Nanobody substitutions at the surface of a MerR family regulator

The surface covered by the binder belongs to a MerR family DNA-binding transcriptional regulator from Microbacteriaceae. It runs along the target's C-terminal helices and loops, which are rich in leucine and alanine, and extends to a helix nearer the N-terminus. The binder is a 125-residue nanobody, numbered sequentially along its chain rather than by an antibody scheme. All structures and effects described here are model predictions, untested by experiment.

Target sequence: MELTHTSPDDVLVGVSEAAHLAQLSADTIRRYADTGKLASTRTPGNQRRFRKRDVLALIPAPALAEGAA

Starting nanobody: QVQLQESGGGLVQAGGSLRLSCAASGRTSSVVIMGWFRKAPGKEREFVAAINWINGSAYYADSVKGRFAFSRDNAKNTVYLQMNSLKPEDTAVYYCVALEIYLDSSGKLEKRYYWGQGTQVTVSS

Computed backbone of the complex, before any changes:
Amino acid sequence: MELTHTSPDDVLVGVSEAAHLAQLSADTIRRYADTGKLASTRTPGNQRRFRKRDVLALIPAPALAEGAA
Amino acid sequence: QVQLQESGGGLVQAGGSLRLSCAASGRTSSVVIMGWFRKAPGKEREFVAAINWINGSAYYADSVKGRFAFSRDNAKNTVYLQMNSLKPEDTAVYYCVALEIYLDSSGKLEKRYYWGQGTQVTVSS
Repeated sequence: MELTHTSPDDVLVGVSEAAHLAQLSADTIRRYADTGKLASTRTPGNQRRFRKRDVLALIPAPALAEGAA
Repeated sequence: QVQLQESGGGLVQAGGSLRLSCAASGRTSSVVIMGWFRKAPGKEREFVAAINWINGSAYYADSVKGRFAFSRDNAKNTVYLQMNSLKPEDTAVYYCVALEIYLDSSGKLEKRYYWGQGTQVTVSS
């Protein structure tokens, strides 16, 4: 079994993937982590990790209008 | 993949109220935003309102702000649009829309839009 028991909502992502998902800069993601706007954890190697669900929550609702045409 | 079913449309007098419902089914785990568009005869389809399904924050087109309000029932995978103070210019077919966002196996951002079949709202003067 290649997958863990972690659900898709429990998947952790790093700064680069979070930035890509939320369409924000990596610097913005780091600032959100520093200010508490985006909850984060650290790996044993001291790299930031974010719940994918929390990153997707950053996407503004108006994004719906951008692609529907 | 994702199926959307609208309900709650109908005929109402100006100043009246309706509540639209949109139930989502199928593979909904990557749906991030749900919302509504409307299409009136002779006009282009226009954005009405959207909600980030995850954090519950909502956004409204200026033409409906203050009159329309979202709510949701997470247990039923359903969003509601309460429409108050309806005007004849609100007459349209209202479509529920869901936006799925994910990274594919190569790391590319993918966005997919799913549309309901629409529900008619008619506001008579």

Each candidate makes substitutions in the nanobody and is compared with the baseline, the best design up to that point.

The first candidate changes Val32 to Met in CDR1 and Tyr59 to Phe in CDR2. Val32 rests against target Leu56 and Ile59, and Tyr59 against target Pro62. The variant is predicted to bind far worse, and no reliable binding arrangement emerges. The longer methionine may crowd its site, or the tyrosine hydroxyl may matter, but the two effects cannot be separated.

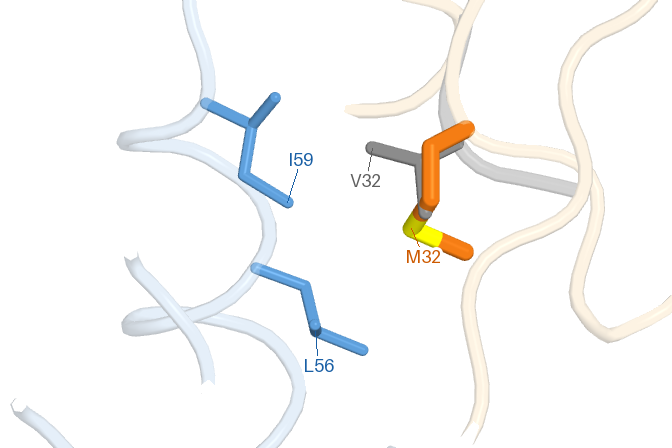
Val32 to Met is shown beside target Leu56 and Ile59, with the old side chain gray, the new one orange and target residues blue. Throughout, dashed lines are the polar contacts of just the one model drawn; only those that persist from model to model count as bonds in the text.

The next candidate changes Tyr102 to Trp and Leu103 to Thr, both in CDR3. Tyr102 grazes target Leu21, while Leu103 packs against target Glu17 and Leu21. The pair is expected to weaken the complex. Trp102 finds no stable contact, Thr103 hydrogen-bonds to Glu17 while still touching Leu21, and binder Leu99 loses target Leu64. An exposed hydrogen bond may be poor compensation for reduced hydrophobic packing.

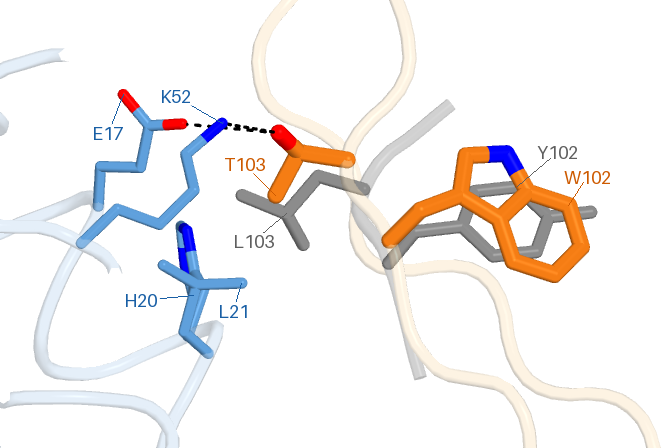
Leu103 to Thr and Tyr102 to Trp are shown with target Glu17, His20, Leu21 and Lys52.

Tyr59 to Met is paired with Leu99 to Trp, altering the CDR2 contact with target Pro62 and a CDR3 contact with target Leu64. Predicted affinity falls far below the baseline, and the complex cannot be modelled with confidence. Tryptophan may be too large for the space beside Leu64, although losing the aromatic ring against Pro62 could also contribute.

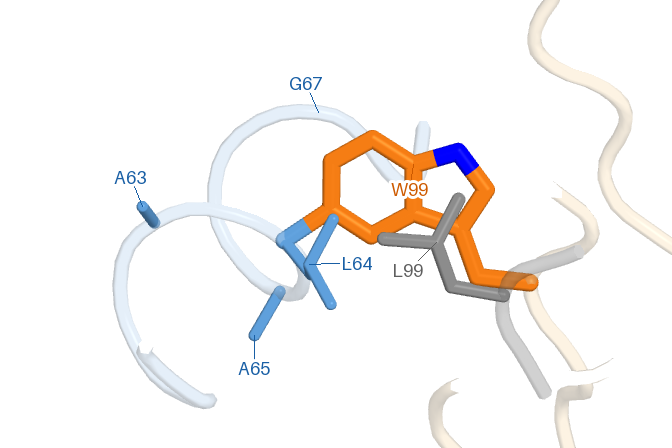
Leu99 to Trp is shown with target Ala63, Leu64, Ala65 and Gly67.

Val32 to Pro is tested alone, at the CDR1 position touching target Leu56 and Ile59. The variant's predicted affinity increases, and it becomes the baseline. Pro32 keeps Leu56, while binder Ile33 takes over the contact with Ile59. Binder Ser30 gains a hydrogen bond to target Lys52 and binder Leu99 reaches target Ala63, though binder Asn55 stops packing against target Ala57. Proline restricts the backbone and may hold CDR1 in a shape that suits this surface.

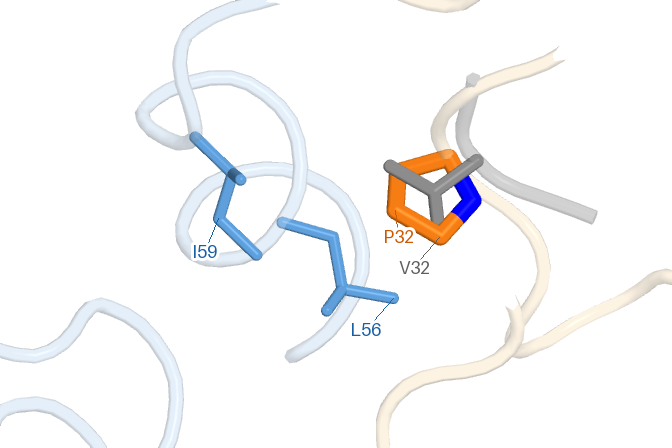
Val32 to Pro is shown with target Leu56 and Ile59.

Two CDR2 substitutions follow, Asn52 to Leu and Asn55 to Gly. Asn52 hydrogen-bonds to the backbone of target Leu56 and Ile59, and Asn55 to that of target Ala57. This variant is predicted to bind much more weakly, with no dependable placement on the target. Neither new residue has a side chain that can hydrogen-bond, so the backbone groups at the end of this target helix probably go unsatisfied.

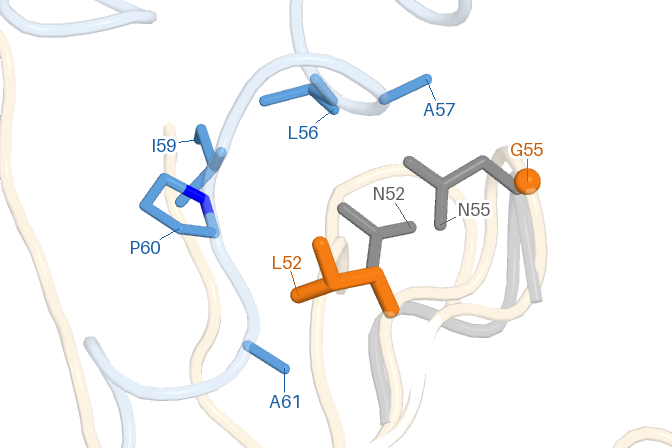
Asn52 to Leu and Asn55 to Gly are overlaid on the earlier design's pose, with target Leu56, Ala57, Ile59, Pro60 and Ala61.

Leu109 to Trp enlarges a CDR3 residue that lies against target Leu21 and Gln23. The substitution is expected to weaken the complex greatly. Trp109 keeps Leu21 but exchanges Gln23 for target Lys52, and binder Ile101 gains target Leu56. Meanwhile, binder Leu99 loses target Ala63 and Leu64, and binder Tyr113 loses a hydrogen bond to the Ala63 backbone. The bulky ring seems to shift CDR3 at the expense of its other contacts.

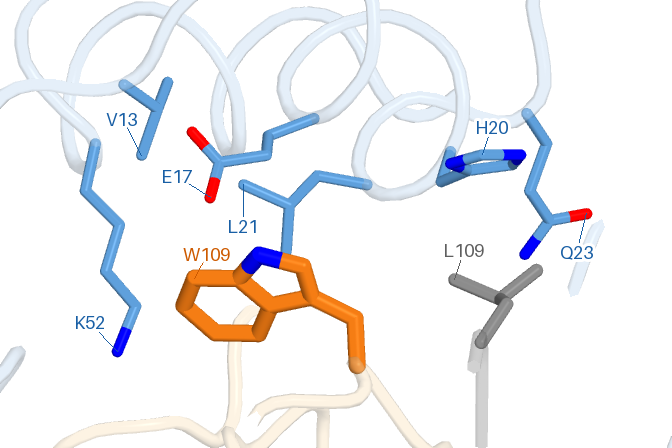
Leu109 to Trp is shown with target Val13, Glu17, His20, Leu21, Gln23 and Lys52.

Glu110 to Ile replaces a CDR3 residue with no lasting target contact. Predicted affinity stays at about the baseline level, and the substitution is not carried forward. Ile110 also stays clear of the target, which probably explains why exchanging a charge for a hydrophobic group matters so little. A distant contact appears between binder Ser29 and target Pro8, without evident benefit.

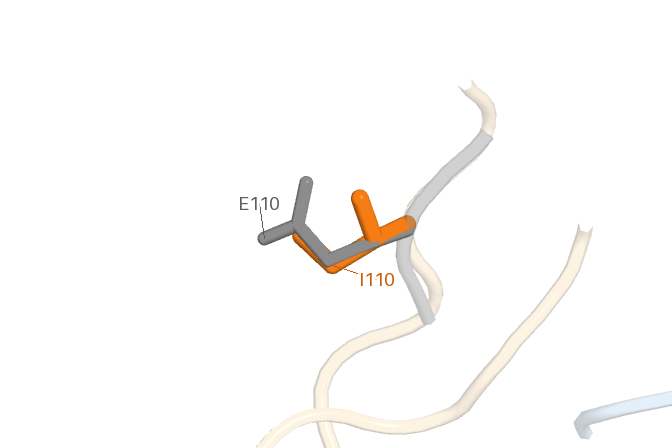
Glu110 to Ile is shown, with no target residue close enough to be drawn.

The next candidate combines Tyr102 to Leu with Tyr113 to His in CDR3. Tyr102 only brushes target Leu21, whereas Tyr113 packs against target Leu64, Gly67 and Ala68 and hydrogen-bonds to the backbone of target Ala63 and Gly67. The variant's computed affinity rises, and both substitutions enter the baseline. Leu102 remains peripheral, while His113 bonds to the Leu64 backbone and packs against Ala68. Binder Lys111 forms a salt bridge with target Glu66, and binder Ile101 reaches target Leu56. The smaller polar ring may fit the target's tail better, but neither substitution can be credited alone.

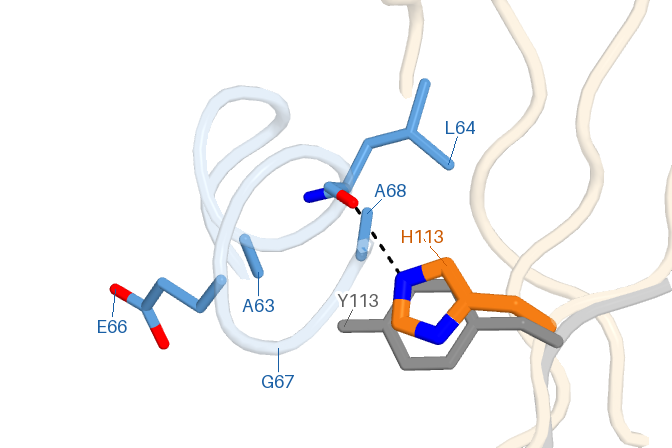
Tyr113 to His is shown with target Ala63, Leu64, Glu66, Gly67 and Ala68.

Gly35 to Pro in CDR1 accompanies Ile101 to Val in CDR3. Gly35 lies at the edge of contact with target Leu64, and Ile101 packs against target Leu56 and Ile59. The variant is predicted to bind far less well. Pro35 still only grazes Leu64, and Val101 trades Ile59 for target Leu21. Binder Tyr59 gains target Ala61, but binder Ile33 loses it, binder Phe37 loses Leu64, and binder Ser30 loses its bond to target Lys52. Proline may distort the strand carrying Ile33 and Phe37, and valine may be too short to reach Ile59.

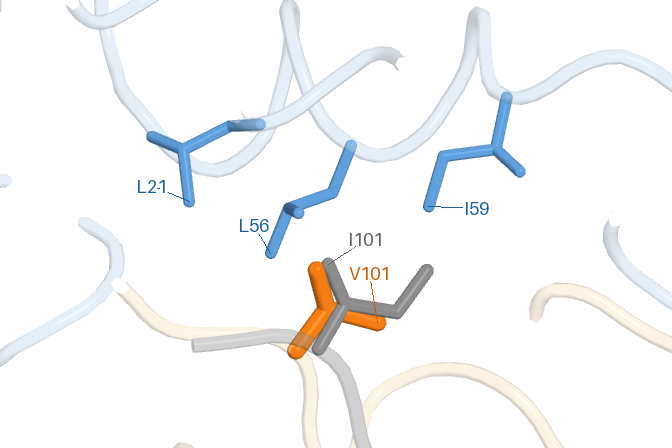
Ile101 to Val is shown with target Leu21, Leu56 and Ile59.

Gly35 to Phe and Asn52 to Tyr place aromatic rings at the position bordering target Leu64 and the one bonded to the backbone of target Leu56 and Ile59. The pair is expected to destabilize the complex severely, and no trustworthy structure results. Either ring could obstruct a close approach, and tyrosine is unlikely to reproduce the short-range hydrogen bonds of asparagine.

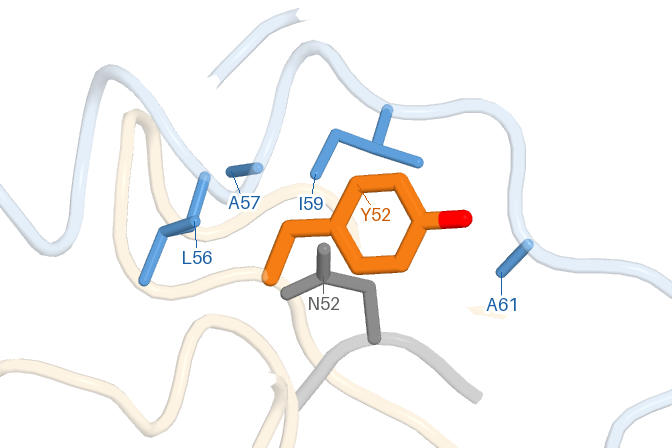
Asn52 to Tyr is shown with target Leu56, Ala57, Ile59 and Ala61.

Asn55 to Ser shortens the CDR2 side chain bonded to the backbone of target Ala57. Predicted affinity is essentially retained, and the baseline keeps Asn55. Ser55 simply packs against Ala57, while binder Asn52 picks up a hydrogen bond to that backbone. This apparent compensation suggests that Asn55 is replaceable while Asn52 is present.

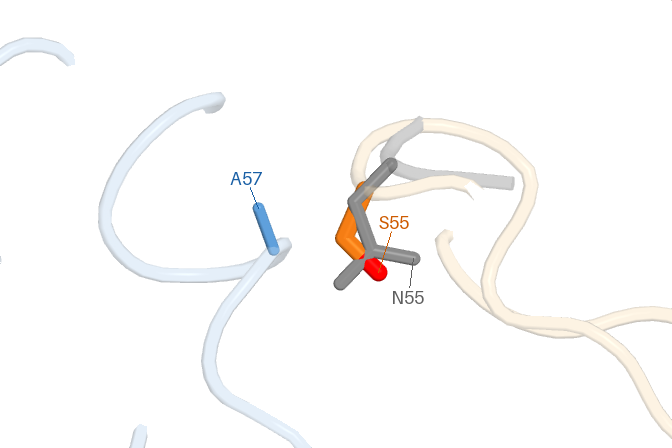
Asn55 to Ser is shown with target Ala57.

Gly35 to Ser is combined with Leu109 to Phe, changing the marginal contact with target Leu64 and the packing against target Leu21 and Gln23. The variant's predicted affinity decreases sharply, and its position on the target is uncertain. The result fits the poor showing of tryptophan at binder position 109. Position 35 may also lack room for a side chain, although it is never changed alone.

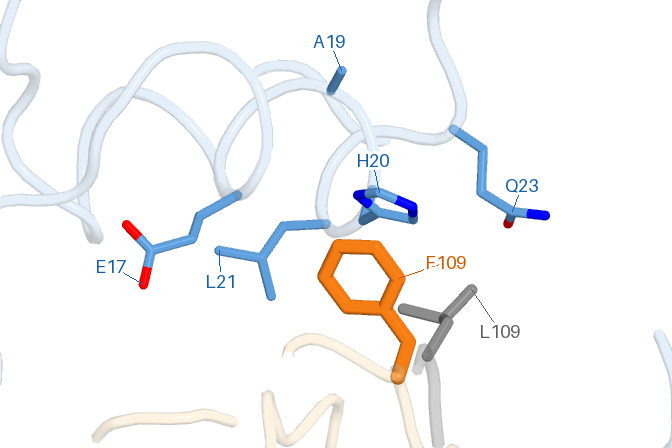
Leu109 to Phe is overlaid on the earlier design's pose, with target Glu17, Ala19, His20, Leu21 and Gln23.

Ala98 to Asp alters a residue at the base of CDR3 that scarcely reaches target Leu64. The variant is predicted to bind much worse. Asp98 is equally marginal, so the contacts do not explain the loss. One possibility is that a charge is poorly accommodated between binder Val97 and Leu99, which both meet Leu64.

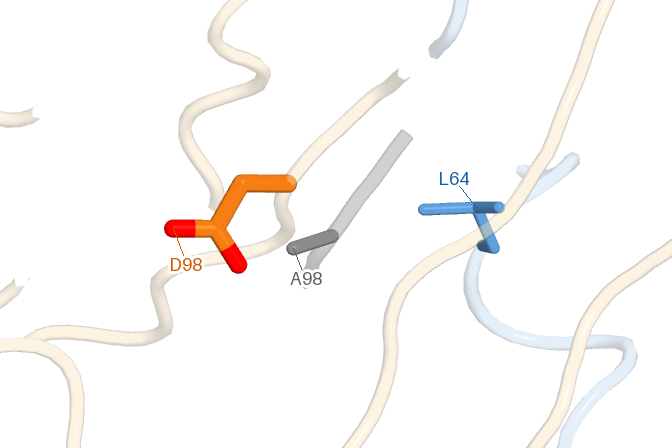
Ala98 to Asp is shown with target Leu64.

Ile33 to Pro replaces a CDR1 side chain that spans target Ile59, Ala61 and Leu64. The substitution is expected to weaken the complex considerably, and no convincing bound structure is found. Proline probably cannot cover the same hydrophobic patch, and a second proline directly after binder Pro32 may overconstrain the loop.

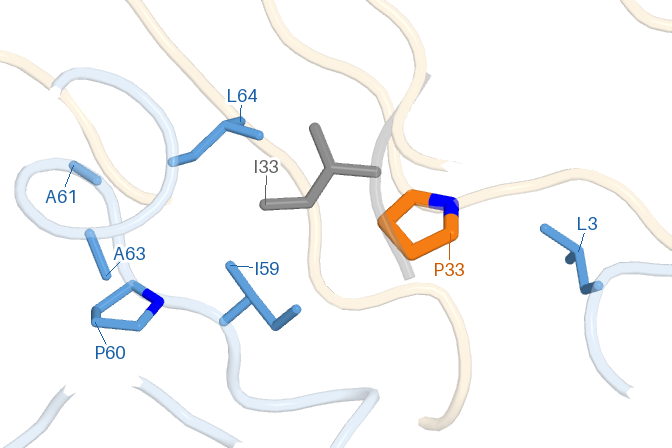
Ile33 to Pro is shown with target Leu3, Ile59, Pro60, Ala61, Ala63 and Leu64.

Trp53 to Ile in CDR2 is paired with Glu100 to Arg in CDR3. Neither original residue contacts the target consistently. Predicted affinity improves over the baseline, and both substitutions are carried forward. The new side chains also remain off the target. However, binder Ser30 now hydrogen-bonds to target Asp9 through both backbone and side chain, and binder Asn52 adds a bond to the backbone of target Ala57, while binder Ile101 loses target Leu56. The benefit is presumably indirect, through loop shape or overall charge, and cannot be assigned to either substitution.

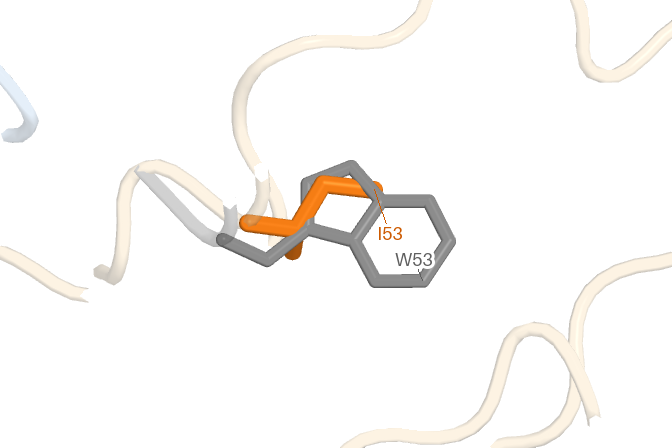
Trp53 to Ile is shown, with no target residue near enough to appear.

Leu103 to His and His113 to Leu exchange residue types within CDR3. Leu103 packs against target Glu17, His20 and Leu21, while His113 bonds to the backbone of target Leu64 and Glu66 and touches target Gly67 and Ala68. The variant's predicted affinity drops steeply. His103 hydrogen-bonds to Glu17 but contacts nothing else, and Leu113 keeps the packing without the backbone bonds. Binder Phe37, Leu99 and Leu109 lose target Ala65, Leu64 and Gln23, respectively. The exchange appears to put polarity where hydrophobic packing is useful and remove it where the target backbone needs a partner.

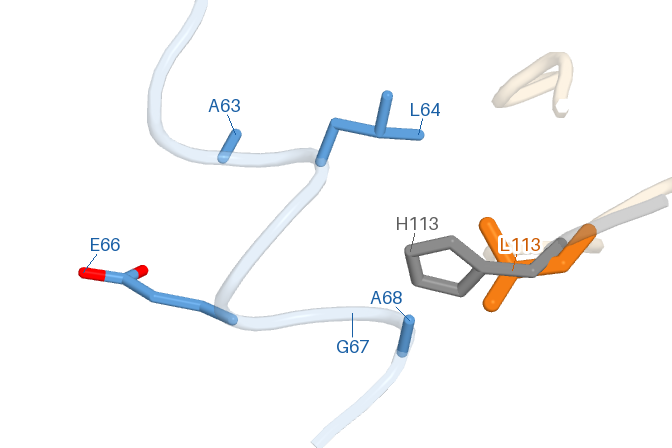
His113 to Leu is shown with target Ala63, Leu64, Glu66, Gly67 and Ala68.

The best design overall carries Val32 to Pro, Trp53 to Ile, Glu100 to Arg, Tyr102 to Leu and Tyr113 to His. It is predicted to bind far better than the starting nanobody, and its interface is modelled with confidence.

Final nanobody: QVQLQESGGGLVQAGGSLRLSCAASGRTSSVPIMGWFRKAPGKEREFVAAINIINGSAYYADSVKGRFAFSRDNAKNTVYLQMNSLKPEDTAVYYCVALRILLDSSGKLEKRHYWGQGTQVTVSS

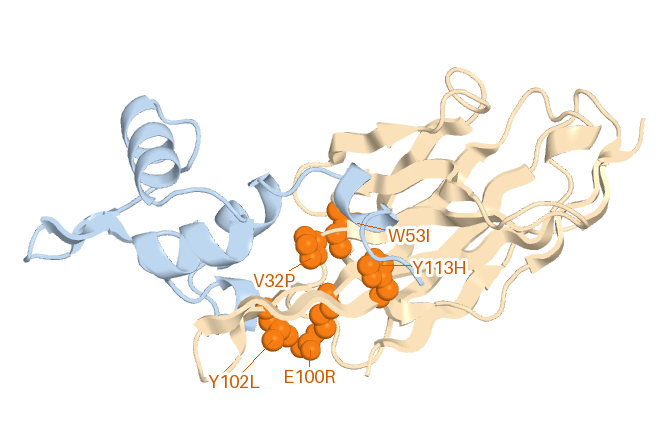
The final complex is shown with the target pale blue, the binder pale orange and the side chains that differ from the start as orange spheres.

The predictions favor a binder that surrounds target Leu64 with closely fitted hydrophobic side chains, supplied here by Ile33, Phe37, Ala50, Val97 and Leu99. Binder Pro32, Ile54 and Ile101 extend this cover to target Leu56 and Ile59, and binder Tyr59 lies against target Pro62. Around target Leu21, leucines at binder positions 103 and 109 are preferred.

Polar groups are favored where the target exposes backbone or acidic side chains beside this hydrophobic core. Binder Asn52 meets the backbone of target Leu56, Ala57 and Ile59, and binder His113 that of target Leu64 and Glu66. Binder Lys111 pairs with Glu66, and binder Ser30 with target Asp9. Binder positions 55 and 110 tolerate the single substitutions tried.

The clearest changes to avoid in the binder are proline at 33, aspartate at 98 and tryptophan at 109. Evidence from paired substitutions, which is less certain, also argues against replacing Gly35, Asn52 or Tyr59, enlarging Leu99, making position 103 polar, or removing hydrogen bonding at 113.